Student: The target is toxin CcdB from Devosia, with this sequence: MARYDVRSSADGYLYVEVQADILDQLNTRVVIPLMSLDVAPVPAGRLNPIIRVADVPLSLVTQYLAAVRASTLGPVVGSVAHEQDRISLALDMLLKGY

The starting minibinder is: EDLKKMSREELKALFREKYRNGMAVMRAESKKYFGIDLIPLTDEEIDEFLDGFTEKQWAAIRNDYEVFLSVAAVLLALAAKASQ

Folding the sequences together gives this model.
Amino acid sequence: MARYDVRSSADGYLYVEVQADILDQLNTRVVIPLMSLDVAPVPAGRLNPIIRVADVPLSLVTQYLAAVRASTLGPVVGSVAHEQDRISLALDMLLKGY
Amino acid sequence: EDLKKMSREELKALFREKYRNGMAVMRAESKKYFGIDLIPLTDEEIDEFLDGFTEKQWAAIRNDYEVFLSVAAVLLALAAKASQ
């Protein structure tokens, strides 16, 4: 599994993997959901950047970060490594308490 | 923060601070939108998790802020698993 891969899931959402490879010994993976704008919470600035996957705008709902078992994630449908700086900023903002 | 110059104990204190900030946000959001009251890890639980890392992992944390962010994210996610 690679950091910044976008995975599908049976729940209908897309998920961004944000766990660094050096932590691969953990049996779970940390993900952040990418949600369509009509179901996502109102985006809170840089905490919730709008990230396009296959030209579809999705909100990165950083505050819904969760651990899941790798076996429950569906196939990789893309990568958002190109948005690394925005995703890292969102995580940094969460860790500042916004 | 210049992570390269921090002792392990300073880094652990930084992780505890970042955890508190992020967990306050996540706990409020989870309660508001899902009705779930997340149970935060204690400082002792955070320290125990961090003390399990190898010297190679600590070196990676010091040398790559993206690794630091990833570890902090794992800590936040552990609270979701610890609530029961």
């Amino acid at each position: 599994m690679a950091r910044y891969d976008v995975r599908s899931s049976a729940d209908g959402y897309l998920y961004v993997e944000v766990q660094a490879d050096i932590l691969d010994q953990l049996n779970t993976r940390v993900v952040i959901p990418l949600m369509s704008l009509d179901v996502a919470p109102v985006p809170a600035g840089r905490l919730n950047p709008i990230i396009r996957v296959a030209d579809v705008p999705l909100s990165l709902v950083t505050q819904y970060l969760a651990a899941v078992r790798a076996s429950t994630l569906g196939p990789v449908v893309g990568s958002v490594a190109h948005e690394q700086d925005r995703i890292s900023l969102a995580l940094d903002m969460l860790l500042k308490g916004y | 923060e210049d992570l390269k110059k921090m002792s392990r104990e300073e880094l652990k204190a930084l992780f505890r601070e970042k955890y508190r900030n992020g967990m306050a946000v996540m706990r409020a959001e989870s309660k508001k939108y899902f009705g779930i009251d997340l149970i935060p890890l204690t400082d002792e639980e955070i320290d125990e998790f961090l003390d399990g890392f190898t010297e190679k992992q600590w070196a990676a944390i010091r040398n790559d802020y993206e690794v630091f962010l990833s570890v902090a994210a794992v800590l936040l996610a552990l609270a979701a698993k610890a609530s029961q």

Tutor: All structures and binding outcomes here are computed predictions, not measurements.

Student: The first mutant carries S30→Y, E66→D and V74→S. What do the original residues touch?

Tutor: Binder S30 has no steady partner. E66 pairs with target R3 and hydrogen-bonds to Y4 and S88, while V74 rests against Q19, L26 and V30. Predicted affinity increases, making this the current lead. Y30 lies against target Y64 and hydrogen-bonds to the backbone of Y64 and L65. D66 keeps its S88 bond and its backbone bond to R3, and S74 bonds to Q19. The tyrosine plausibly helps by reaching unused surface, though no change is tested alone.

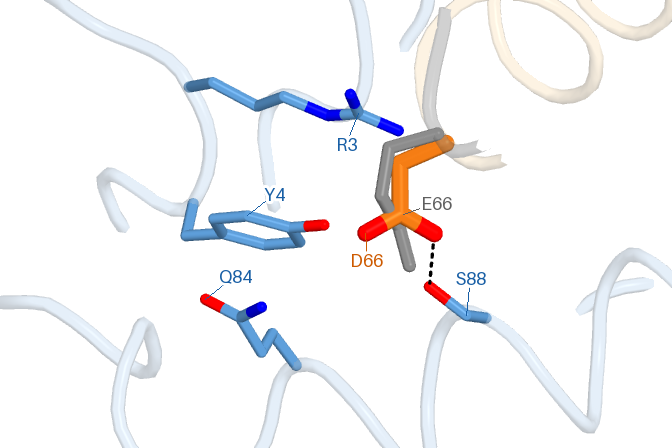
E66→D near target R3, Y4, Q84 and S88, with the old side chain gray, the new one orange and target residues blue. Throughout, dashed lines are the polar contacts of just the one model drawn; the text goes by what most predictions agree on, which may be fewer bonds.

Student: What about F34→W, D66→W and V71→I?

Tutor: Binder F34 touches target Y64, D66 bonds to R3 and S88, and V71 meets L23. Predicted affinity holds about level, so the lead stays. W34 and I71 keep the same partners, while W66 spreads over target R3, Y4, V18 and A20. That broader contact may offset the lost hydrogen bonds.

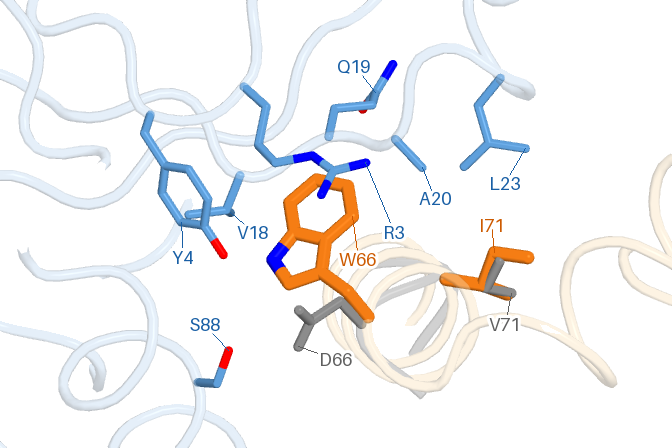
D66→W and V71→I near target R3, Y4, V18, A20 and L23.

Student: And L69→I with S74→E?

Tutor: Binder L69 lies against the target helix at S88, L91 and D92, and S74 bonds to Q19. Predicted affinity decreases. I69 meets L91 and L95 instead, while E74 keeps the Q19 bond and reaches V30. Isoleucine's branching may fit the helix less well, or the carboxylate may be poorly suited to a nonpolar neighbor.

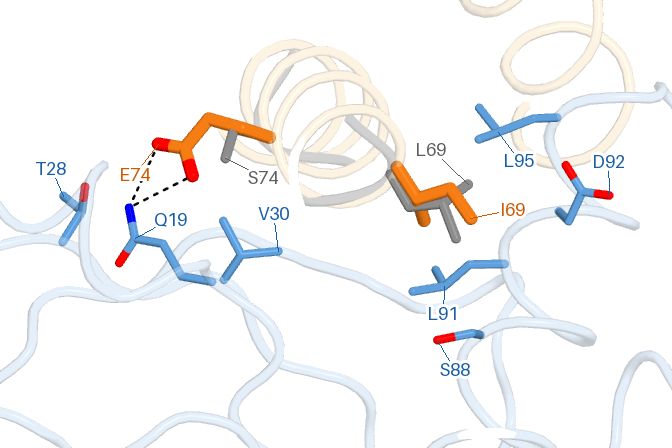
L69→I and S74→E near target Q19, V30, S88, L91, D92 and L95.

Student: How do F53→M, Y65→F and A80→P fare?

Tutor: Binder F53 contacts target L23, Y65 hydrogen-bonds to D92, and A80 grazes L65. Predicted affinity decreases sharply, and the mutant has no reliable placement on the target. Phenylalanine lacks the hydroxyl for bonding to D92, and proline could distort the binder's fourth helix. Either might be responsible.

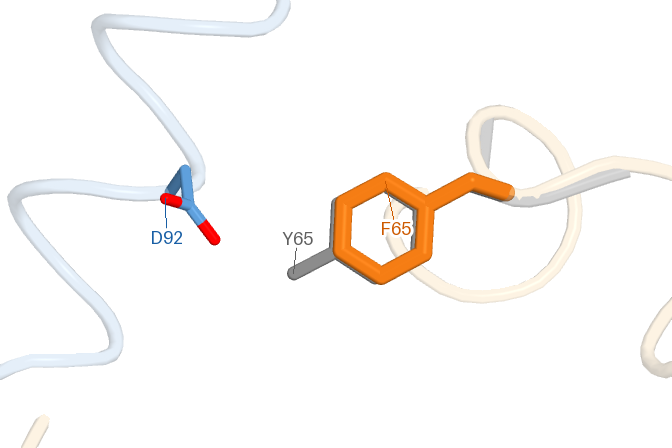
Y65→F beside target D92, with the mutant laid onto the earlier design's pose.

Student: Suppose Y65→F comes with K18→I and E29→N.

Tutor: Alongside Y65's bond to target D92, binder K18 touches L95 and E29 touches Q63. There is a large decrease in predicted affinity. N29 still meets Q63, but I18 and F65 only skim their partners, and binder N21 loses its bond to the L95 backbone. Both F65 mutants fare badly, suggesting that the hydroxyl matters, though neither isolates it.

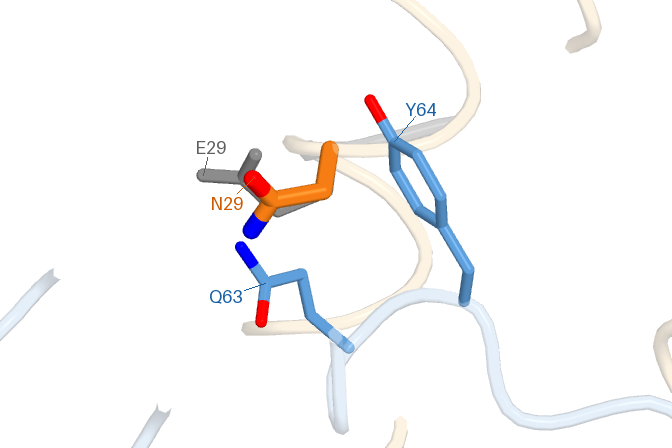
E29→N beside target Q63 and Y64.

Student: What happens with M26→Y and Y65→H?

Tutor: Binder M26 nestles among target Q63, L65 and L94, and Y65 both touches and bonds to D92. Predicted affinity decreases. H65 preserves that bond. Y26 bonds to the L65 backbone but gives up Q63 and L94, and binder Y30 loses its bond to the Y64 backbone. Flexible methionine may fill this spot better than a rigid ring.

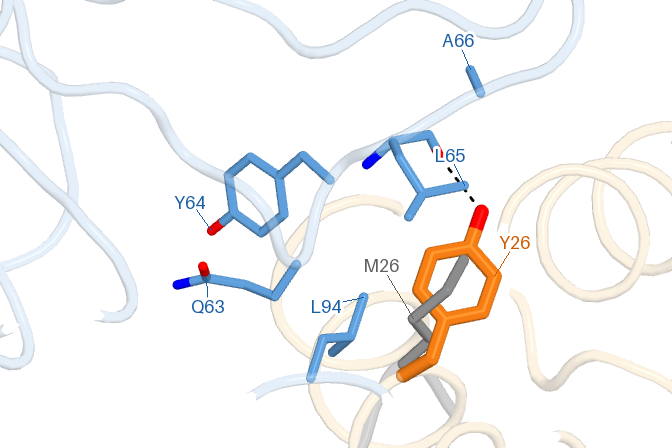
M26→Y among target Q63, Y64, L65, A66 and L94.

Student: What do K18→E and S74→D do?

Tutor: In the current lead, binder K18 leans on target L95 and S74 bonds to Q19. Predicted affinity decreases steeply. E18 still touches L95 but brings negative charge close to target D92, while D74 keeps the Q19 bond and presses against V30. Repulsion and a partly buried charge probably outweigh a new salt bridge between binder E1 and target K96.

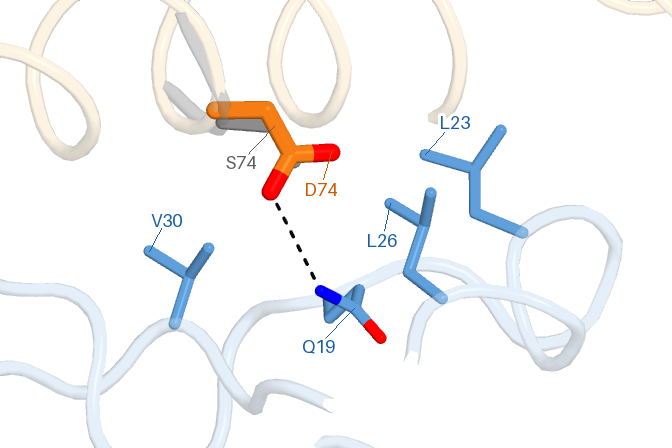
S74→D near target Q19, L23, L26 and V30.

Student: Take N21→D, A73→L and L78→Y.

Tutor: Binder N21 bonds to the target L95 backbone and touches K96. A73 brushes V30, L65 and L91, and L78 brushes T28. The result is a large decrease in predicted affinity. D21 loses the backbone bond, as aspartate's side chain cannot normally donate one, and Y78 finds no lasting partner. L73 reaches target V18, L65 and L91, but contacts elsewhere disappear, so its bulk may push the chains apart.

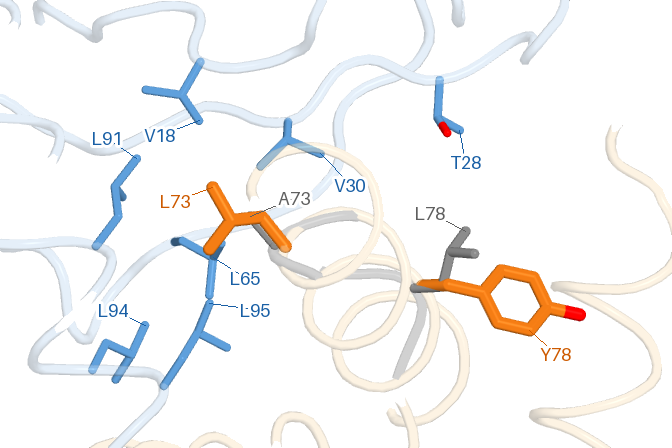
A73→L and L78→Y near target V18, T28, V30, L65 and L91.

Student: And V71→W with S74→I?

Tutor: Binder V71 touches target L23, and S74 bonds to Q19. Predicted affinity decreases greatly, with no dependable bound arrangement. Crowding is a possible cause, since both side chains grow on the same face of the helix. The earlier mutant containing I71 holds level, but tryptophan needs much more room.

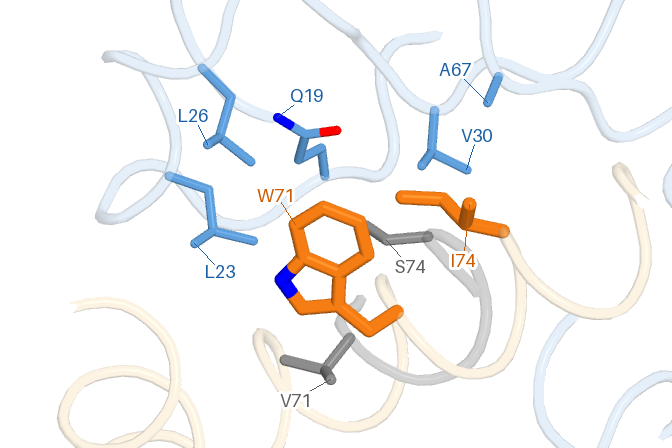
S74→I and V71→W near target Q19, L23, L26, V30 and A67.

Student: What comes of E29→F and D66→K?

Tutor: Binder E29 contacts target Q63, and D66 bonds to R3 and S88. Predicted affinity decreases markedly. F29 adds contact with target L47, and K66 trades S88 for a bond to Q84 and a salt bridge with D85. Meanwhile, binder M26 loses Q63 and L94, and Y30 loses its Y64 backbone bond. The new contacts may come at the cost of how the first helix sits.

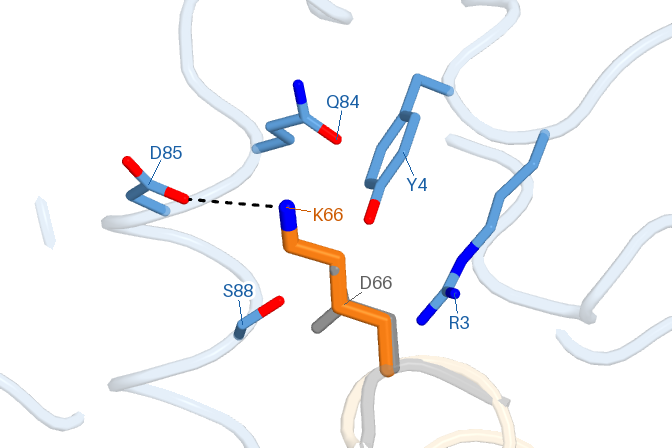
D66→K near target R3, Q84, D85 and S88.

Student: How about F34→V and A80→D?

Tutor: Binder F34 rests on target Y64, and A80 is at the edge of L65. Predicted affinity decreases. V34 still reaches Y64, while D80 has no stable contact. Valine probably covers the ring less well than phenylalanine or tryptophan, and aspartate tends to weaken helices.

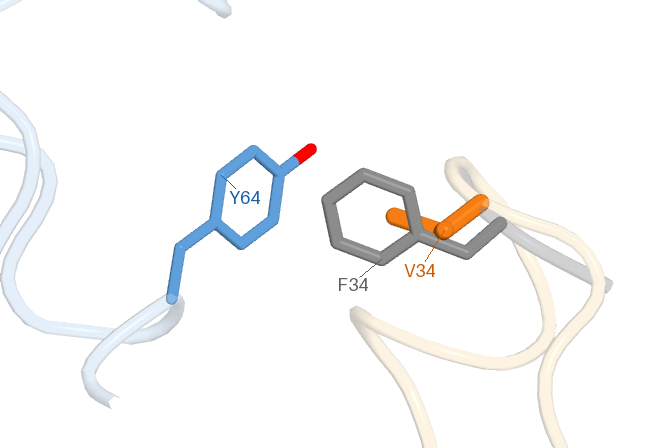
F34→V beside target Y64.

Student: What of N21→W, D66→L and A72→W?

Tutor: Binder N21 bonds to the target L95 backbone, A72 sits against L95, and D66 bonds to R3 and S88. Predicted affinity decreases heavily, and no trustworthy complex emerges. The tryptophans may overcrowd L95. Losing D66 seems a less likely explanation, because the mutant containing W66 holds level.

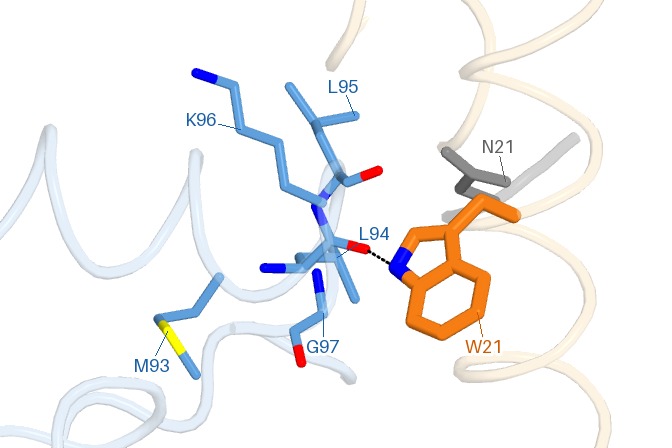
N21→W near target L94, L95, K96 and G97.

Student: And Y19→H with K81→L?

Tutor: Binder Y19 has no regular target contact, and K81 touches T28 and A67. Predicted affinity increases, and this becomes the current lead. H19 also stays clear of the target, L81 keeps only A67, and binder L76 gains L95, while some other contacts fade. Leucine may suit the nonpolar A67 better than lysine does, but the contacts do not clearly explain the gain.

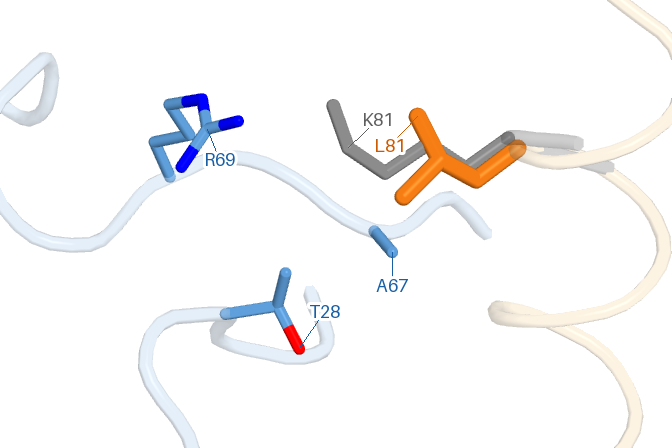
K81→L near target T28, A67 and R69.

Student: What follows from K18→L and V67→E?

Tutor: Binder K18 touches target L95, and V67 lies against A20 and I22. Predicted affinity is essentially unchanged, so the lead stands. L18 keeps L95. E67 forms a salt bridge with target R3 and bonds to the backbone of D21 and I22, but it also approaches D21's negative charge. These effects may cancel.

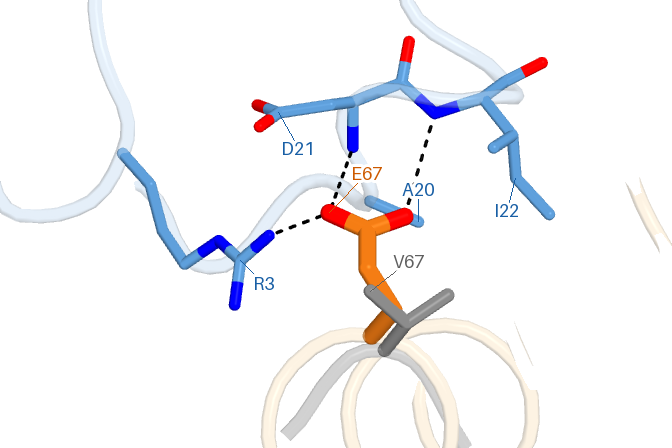
V67→E near target R3, A20, D21 and I22.

Student: Consider K18→H and Y30→R.

Tutor: Binder K18 meets target L95, while Y30 lies against Y64 and bonds to the L65 backbone. Predicted affinity decreases substantially. H18 bonds to the L95 backbone and touches K96, and R30 bonds along the backbone from Q63 to L65. Despite those bonds, binder V25 loses target G97 and Y33 loses Y64. An aromatic ring may suit position 30 better than a charge that is costly to pull from water.

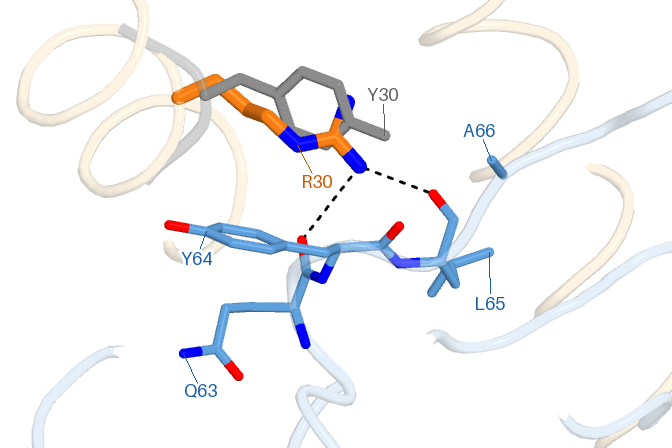
Y30→R beside target Q63, Y64, L65 and A66.

Student: What about L69→I, L76→F and L81→V?

Tutor: Binder L69 contacts target S88 and D92, L76 contacts L65, L94 and L95, and L81 contacts A67. Predicted affinity decreases by a wide margin. I69 swaps D92 for L91, F76 loses L65, and V81 keeps A67. All remain hydrophobic, which suggests that shape matters here. Isoleucine and valine also favor helices less than leucine does.

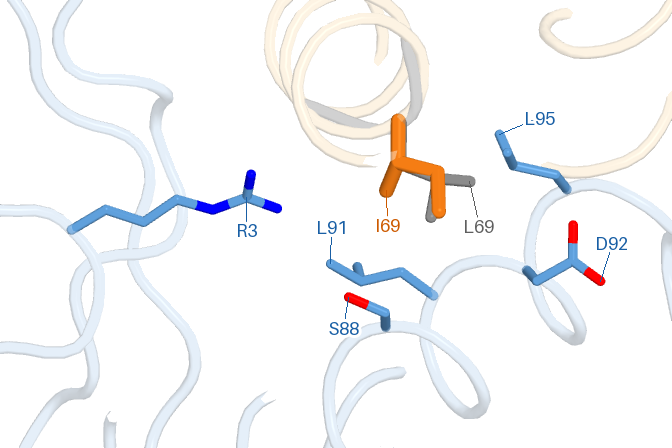
L69→I near target S88, L91, D92 and L95.

Student: Which design comes out best overall?

Tutor: The one combining S30→Y, E66→D and V74→S with Y19→H and K81→L. Its predicted affinity is far above the start's, and its modelled interface is confident. Its sequence is: EDLKKMSREELKALFREKHRNGMAVMRAEYKKYFGIDLIPLTDEEIDEFLDGFTEKQWAAIRNDYDVFLSVAASLLALAALASQ

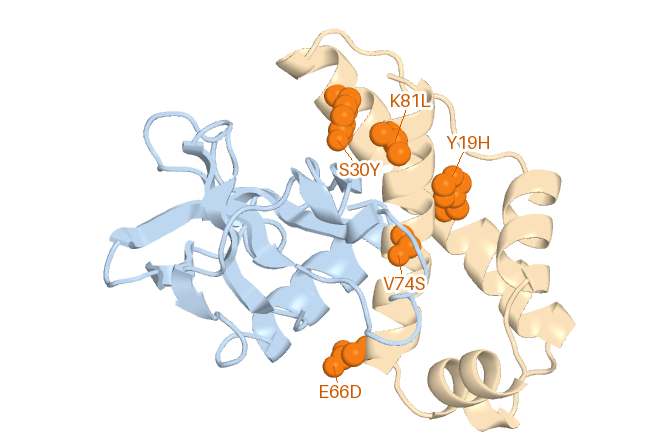
The final complex, with the target pale blue, the binder pale orange and side chains that differ from the start as orange spheres.

Student: So what does this target want from a binder?

Tutor: The predictions favor closely fitted nonpolar contacts from the binder's first and fourth helices, though the changes come in groups and single-position preferences remain inferences. Binder V25, M26, A72 and L76 cover the patch formed by target L65, L94 and L95. Aromatics at 30, 33 and 34 meet target Y64, while F49, F53, A60 and V67 line the loop holding target I22, L23 and L26. Leucine suits binder positions 69 and 81, and small side chains suit 72 through 74 and 77.

The favored polar anchors are binder Y65 to target D92, S70 to the backbone of V18 and A20, and Q57 to the backbone of I22. Position 66 appears to accept aspartate or tryptophan, and 67 valine or glutamate.

The predictions argue against acids at binder 18, 21 or 74, tryptophan at 21, 71 or 72, proline in the fourth helix, and losing the Y65 hydroxyl. Extra hydrogen bonds or salt bridges seem to offer little when the surrounding fit suffers.